# Shaping a minibinder against a Leptospira STAS domain protein

The target is a STAS domain protein from Leptospira.

Target sequence: MKNAFALKELIIKQFDEGSKEIIIDFEGDVYLDSSGIGAIFNTQKYVTERQGSLKLRNLSRDVMTILRIANLDKHLDIIP

Starting binder: MLTKRQKEQVEYLKEVAERLKKVAKGNKNAAEIVVVVLFIALLLGGYEPEEAVEILAEVFKGDEKLSKYFEEHIDDFEDFYDFYKNN

A model of the two together, with the target as the first chain:
């Protein structure tokens, strides 16, 4: 199931409701496909341009490896 | 039409693509993941979308699945960049 639209809507809604720091927790069986990866970077740009921050946690090992191979992990704020 | 700098990027990204395919092996969406991840990496590296498309076309040359996915979704990548840059 592709969740890119839902993820983008959730992040933007939380930010518009006044949250300056948004943390997305991928714990559990949250599937992250290519559309979700794109949505993460789009919403990170949206939030940081508006003086907020987007933080991610509990990314799966496979997703982390993919991000590291492509050097995308250094463009994200990934917390423990 | 690739510049010398772009050709060097192609060589690097072919290696990255091979590593990504290895990690994504067994995933039915592996081609999709590789293409999107490399496109984002190029945009974050400062390439304009037209440059990124030319570079990736050469990177994926000879890989039928990657080339097919890339060409089928090229307009989506350009729309992604327009939103990314302007929002």
């Amino acid at each position: 199931m592709k969740n890119a639209f839902a993820l983008k809507e959730l992040i933007i809604k939380q930010f518009d409701e006044g949250s300056k720091e948004i943390i997305i927790d991928f714990e559990g069986d949250v599937y992250l496909d290519s559309s979700g990866i794109g949505a993460i970077f789009n919403t990170q740009k949206y939030v940081t341009e508006r003086q907020g921050s987007l933080k991610l946690r509990n990314l799966s090992r496979d997703v982390m490896t993919i991000l590291r191979i492509a050097n995308l992990d250094k463009h994200l704020d990934i917390i423990p | 039409m690739l510049t010398k700098r772009q050709k060097e990027q192609v060589e690097y990204l072919k290696e990255v693509a091979e590593r990504l395919k290895k990690v994504a092996k067994g995933n039915k969406n592996a081609a999709e993941i590789v293409v999107v991840v490399l496109f984002i990496a190029l945009l974050l590296g400062g390439y304009e979308p037209e440059e990124a498309v030319e570079i990736l076309a050469e990177v994926f040359k000879g890989d039928e699945k990657l080339s097919k996915y890339f060409e089928e979704h090229i307009d989506d990548f350009e729309d992604f960049y327009d939103f990314y840059k302007n929002n």

All structures and binding outcomes here are computed predictions, not experimental measurements.

## Mutant 1

There is reason to expect that mutating binder glutamate 32 to glutamine, alanine 41 to phenylalanine, phenylalanine 80 to leucine and lysine 85 to tyrosine makes binding neither stronger nor weaker. Gln32 keeps the hydrogen bond to target Ser34 and removes a negative charge beside target Asp33, but Leu80 loses target Asn42. Gains and losses may cancel, and the starting design remains the reference.

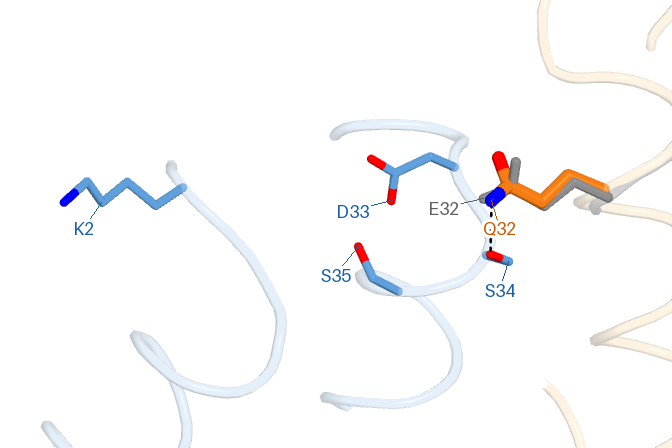
Binder glutamate 32 (old, gray) to glutamine (new, orange), with target Asp33, Ser34 and Ser35 in blue. Here and below, any dashes link polar atoms that lie close in one sampled model; only those that persist from model to model count as bonds in the text.

## Mutant 2

Predicted binding after valine 16 to isoleucine and glutamate 32 to aspartate: essentially unchanged. Ile16, like valine, only grazes target Ile69. The shorter Asp32 still hydrogen-bonds to target Ser34 and avoids the close approach to target Asp33. Relieving that repulsion again brings no evident benefit.

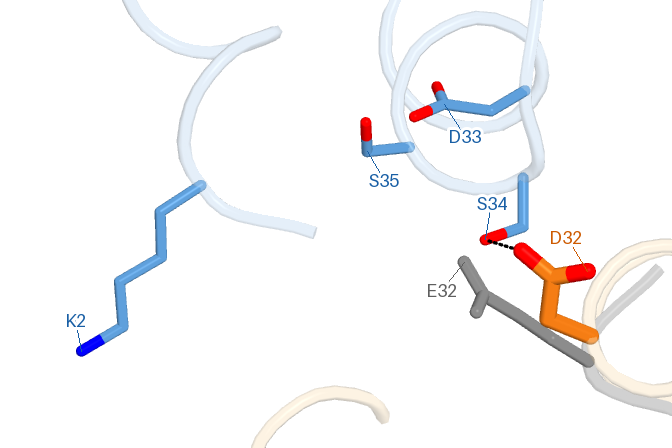
Glutamate 32 to aspartate, with target Asp33 and Ser34.

## Mutant 3

Relative to the reference, valine 23 to lysine with leucine 44 to asparagine weakens the predicted association, and the binder cannot be placed reliably. In the reference, Val23 on helix 1 rests against target Thr65 and Ile69, and Leu44 on helix 2 against target Phe41 and His75. Polar side chains probably suit these largely nonpolar contacts poorly, though either mutation could be responsible.

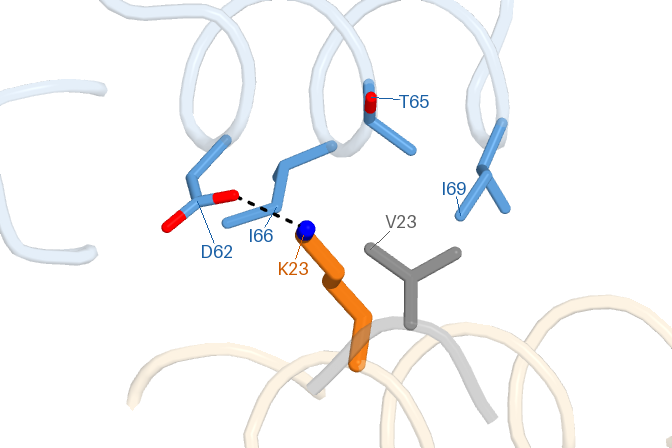
Valine 23 to lysine, with target Thr65 and Ile69.

## Mutant 4

What arginine 19 to histidine, glutamate 32 to aspartate and isoleucine 40 to threonine produce is much weaker predicted binding, without a dependable pose. Asp32 is tolerated in mutant 2, so suspicion falls on the others. Arg19 normally lies along target Ile69, while Ile40 meets target Ile37, Phe41 and Leu72, a hydrophobic cluster that the smaller, polar threonine would cover poorly.

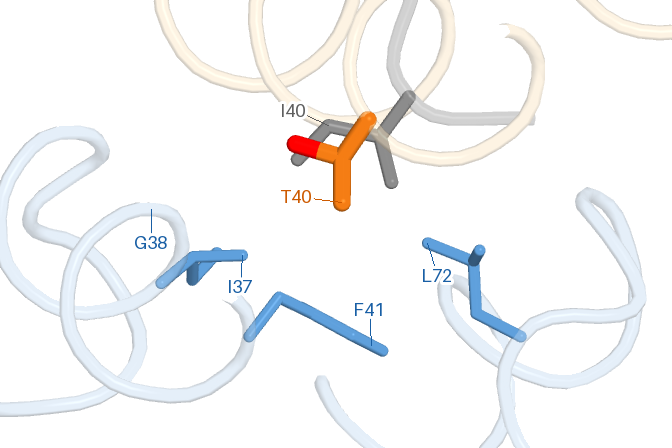
Isoleucine 40 to threonine, with target Ile37, Phe41 and Leu72.

## Mutant 5

For leucine 20 to glutamine, isoleucine 33 to tryptophan and phenylalanine 80 to methionine, predicted affinity is sharply down, and the binding mode is uncertain. The reference's Leu20 and Ile33 converge on target Ile66 from different helices, with Leu20 also reaching target Ile69. An amide and a bulky indole plausibly disrupt that fit. Replacing Phe80, beside target Gly38 and Asn42, is less suspect, since leucine is tolerated there.

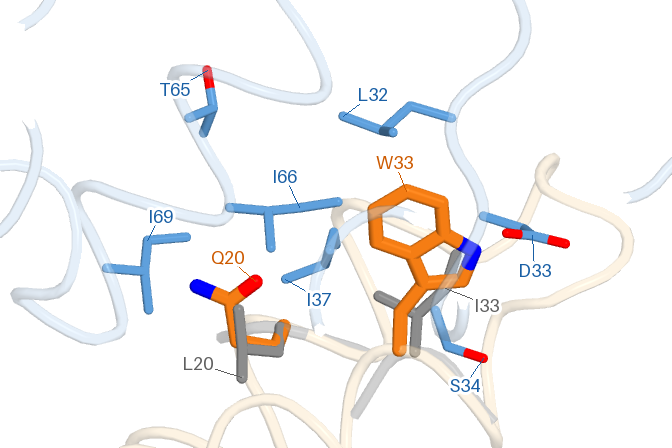
Isoleucine 33 to tryptophan and leucine 20 to glutamine, overlaid on the reference pose near target Ile66 and Ile69.

## Mutant 6

There is reason to expect that tyrosine 12 to phenylalanine, leucine 20 to tryptophan, glutamate 32 to methionine and phenylalanine 83 to isoleucine make binding far weaker. No trustworthy pose emerges. Tryptophan may be too large for Leu20's place against target Ile66 and Ile69. However, Met32 also gives up the side-chain hydrogen bond to target Ser34, and the ring of Phe83 no longer meets target Lys8 and Asn42.

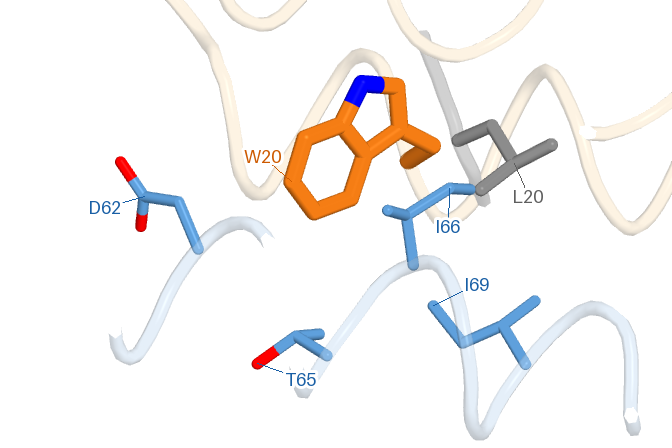
Leucine 20 to tryptophan, with target Ile66 and Ile69.

## Mutant 7

Predicted binding after valine 23 to phenylalanine, valine 36 to methionine, aspartate 79 to asparagine and phenylalanine 80 to tyrosine: improved. Where valine meets target Thr65 and Ile69, Phe23 spreads across Asp62, Thr65 and Ile66, plausibly burying more of that helix. Tyr80 adds a hydrogen bond to the backbone of target Gly38, Met36 stays against target Ser34, and Asn79 makes no lasting contact. Binder Tyr12 also gains a hydrogen bond to target Asn71. This mutant becomes the reference.

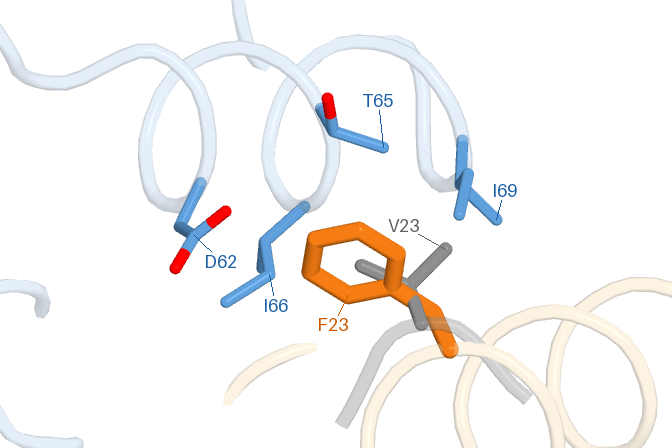
Valine 23 to phenylalanine, with target Asp62, Thr65 and Ile66.

## Mutant 8

Relative to the new reference, tyrosine 80 to phenylalanine with lysine 85 to glutamate leaves the predicted association about the same. In this loop, Phe80 loses the hydrogen bond to target Gly38 and the contact with Asn42, while Glu85 forms a salt bridge with target Lys45. The effects may offset each other, or both may be minor. Neither mutation is kept.

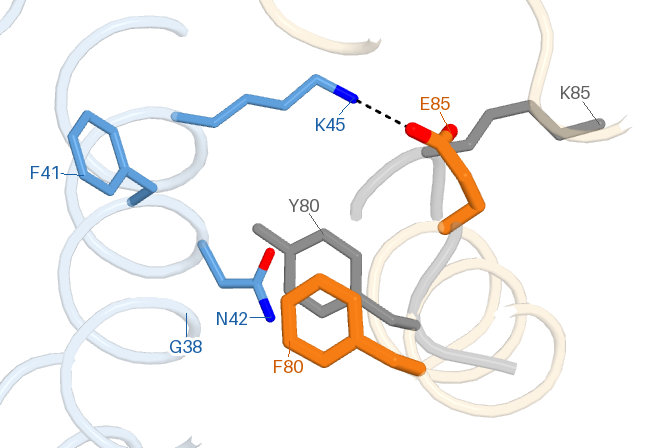
Tyrosine 80 to phenylalanine and lysine 85 to glutamate, with target Gly38, Asn42 and Lys45.

## Mutant 9

What leucine 20 to tyrosine, valine 37 to isoleucine and isoleucine 40 to asparagine produce is far weaker modelled binding, with no reliable placement. Val37 makes only marginal contact in the reference, but Leu20 and Ile40 cover the target's hydrophobic patches around Ile66 and Phe41. A large phenol at one and an amide at the other are the likelier causes.

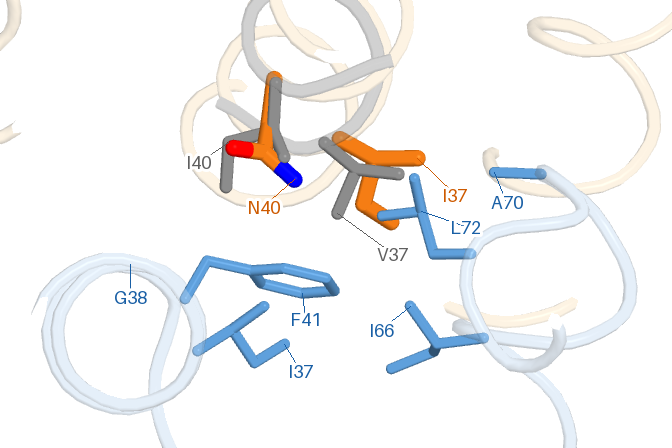
Isoleucine 40 to asparagine and valine 37 to isoleucine, overlaid on the reference pose near target Phe41, Ile66 and Leu72.

## Mutant 10

With threonine 3 to serine, tyrosine 80 to lysine and lysine 85 to methionine, predicted affinity is up. Met85 settles against target Lys45, which the old lysine only skims, perhaps because the like charge is gone. Yet Lys80 gives up tyrosine's hold on target Gly38 and Asn42, and Ser3 has no steady contact, so the contacts explain the gain poorly. All three mutations enter the reference.

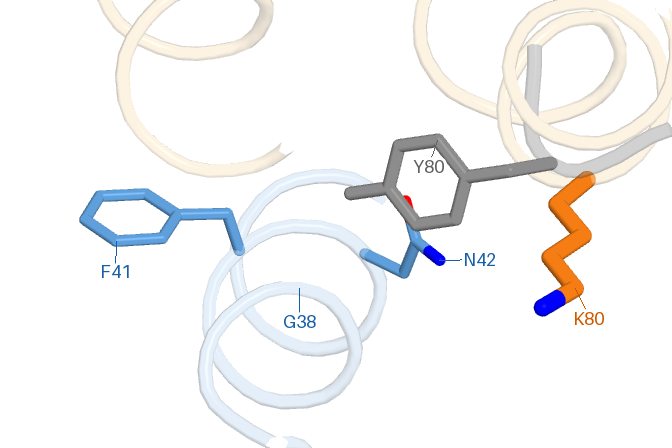
Tyrosine 80 to lysine, with target Gly38 and Asn42.

## Mutant 11

There is reason to expect that phenylalanine 23 to tryptophan, isoleucine 40 to threonine, tyrosine 81 to threonine and methionine 85 to leucine make binding much weaker. Trp23 preserves phenylalanine's contacts, and Leu85 shifts from target Lys45 to Asn42. The clearer losses come with the threonines: Thr40 no longer reaches target Leu72, and Thr81 leaves target Gly38 and Asn42. Lost surface coverage is the likely explanation.

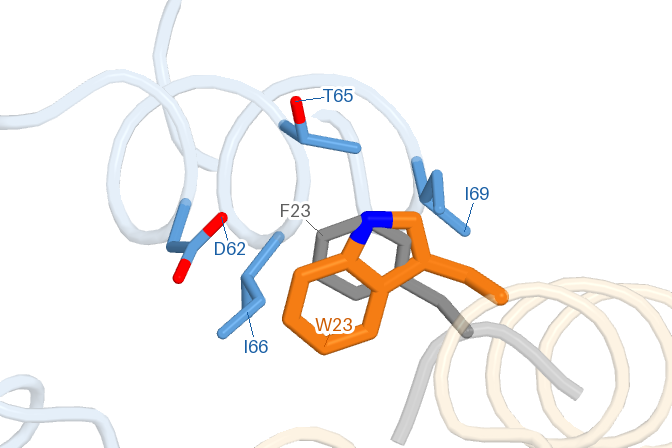
Phenylalanine 23 to tryptophan, with target Asp62, Thr65, Ile66 and Ile69.

## Mutant 12

Predicted binding after isoleucine 33 to valine and valine 37 to alanine: reduced. Val33 keeps target Ile66 but trades Ser34 for Asp33, while Ala37 withdraws from target Ile37 and Ile66. Binder Ile40 also loses target Leu72, and binder Glu32 comes close to target Asp33. Trimming these side chains apparently loosens the fit of helix 2.

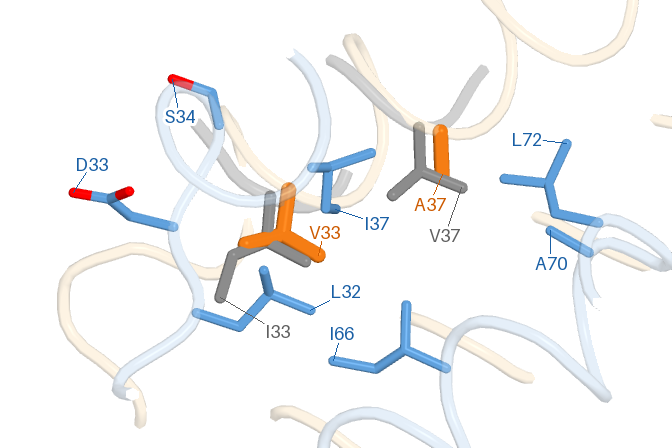
Isoleucine 33 to valine and valine 37 to alanine, with target Asp33, Ser34, Ile66 and Leu72.

## Mutant 13

Relative to the reference, tyrosine 12 to arginine, asparagine 29 to lysine, glutamate 72 to aspartate and lysine 80 to phenylalanine weaken the predicted association. The contacts hardly explain this: Lys29 forms a salt bridge with target Asp33, Phe80 regains target Gly38 and Asn42, and binder position 72 stays clear of the interface. Arg12 does lose tyrosine's light contact with target Ala70 and Asn71, which may matter.

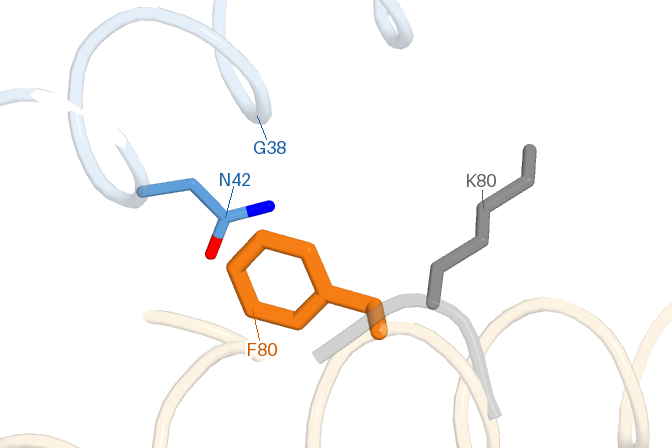
Lysine 80 to phenylalanine, with target Gly38 and Asn42.

## Mutant 14

What methionine 36 to leucine and valine 37 to isoleucine produce is weaker predicted binding. Ile37 engages target Ile37, Ile66 and Leu72 more fully than valine, but Leu36 exchanges target Ser35 and Gly38 for Ser34. Methionine's flexible reach may be missed, or the larger Ile37 may crowd the interface.

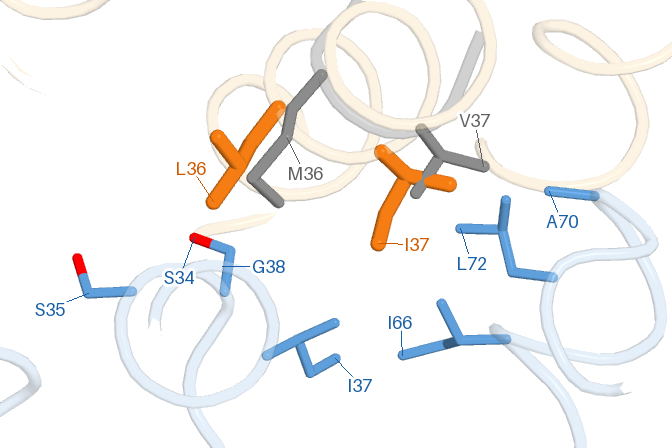
Valine 37 to isoleucine and methionine 36 to leucine, with target Ser34, Ser35, Gly38 and Ile66.

## Mutant 15

For leucine 20 to glutamate, phenylalanine 23 to asparagine, tyrosine 81 to serine and asparagine 86 to serine, predicted affinity is steeply down, and the pose is unresolved. Helix 1 would now present a carboxylate and an amide to target Ile66 and Ile69, probably costly to strip of water. Ser81 also lacks the ring that covers target Gly38 and Asn42, while Asn86 is only peripheral.

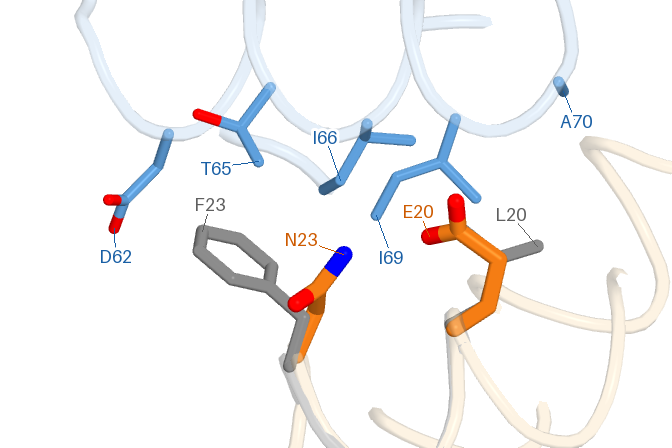
Phenylalanine 23 to asparagine and leucine 20 to glutamate, overlaid on the reference pose near target Ile66 and Ile69.

## Mutant 16

There is reason to expect that alanine 17 to lysine with asparagine 29 to lysine makes binding stronger. Lys17 has no persistent target contact, and Lys29 lies against target Ser35 as asparagine does, without the salt bridge of mutant 13. The effect may be indirect, since binder Ile33 gains target Ser35 and binder Val37 gains target Ile66. Both lysines join the reference.

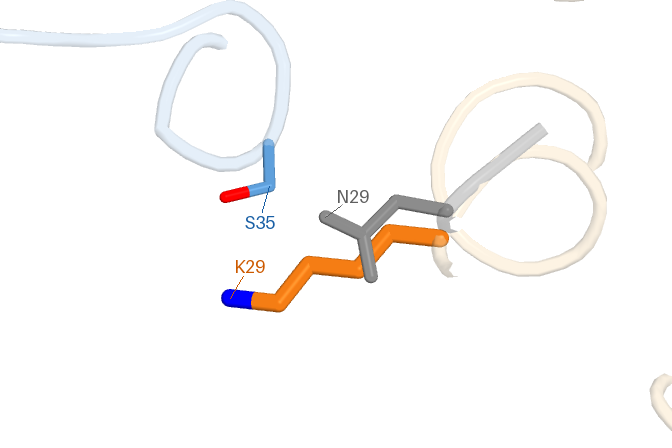
Asparagine 29 to lysine, with target Ser35.

## Mutant 17

Predicted binding after arginine 19 to glutamine and alanine 41 to valine: about the same. Gln19 keeps the contact with target Ile69, suggesting that arginine's charge is dispensable. Val41 sits more firmly against target Leu72, without evident benefit, so the reference stands.

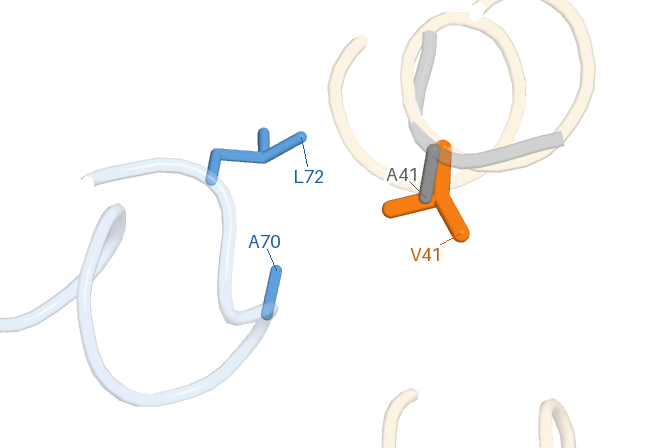
Alanine 41 to valine, with target Ala70 and Leu72.

## What the predictions favor

The best design is mutant 16, which also carries the mutations of mutants 7 and 10. It has a confidently modelled interface and is predicted to bind far better than the starting design.

Final binder: MLSKRQKEQVEYLKEVKERLKKFAKGNKKAAEIVVMVLFIALLLGGYEPEEAVEILAEVFKGDEKLSKYFEEHIDDFENKYDFYMNN

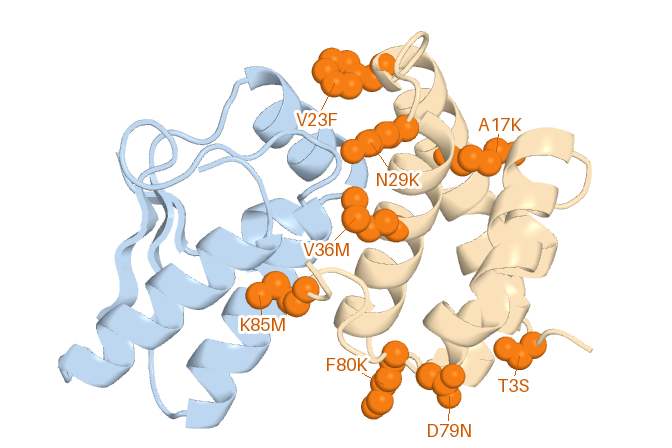
The final complex, with the target pale blue, the binder pale orange and side chains changed from the start as orange spheres.

The predictions favor close hydrophobic coverage of two target patches, though every mutant combines changes, so individual preferences are inferences. Around target Ile66 and Ile69, the binder does best with leucine at 20, an aromatic ring at 23, isoleucine at 33 and valine at 37. Around target Phe41 and Leu72, it wants the aliphatic bulk of Ile40, with Leu44 extending to target His75.

At the edges, the favored design has flexible Met36 against target Ser35, Ile37 and Gly38, Tyr12 hydrogen-bonding to target Asn71, and Tyr84 and Met85 beside target Asn42. Binder positions 19, 32, 41 and 80 allow some variation.

The changes to avoid are polar side chains at 20, 23, 40 or 44, large rings at 20 or 33, and trimming 33, 37 or 81. Neither a new salt bridge nor an extra contact is enough to ensure stronger predicted binding.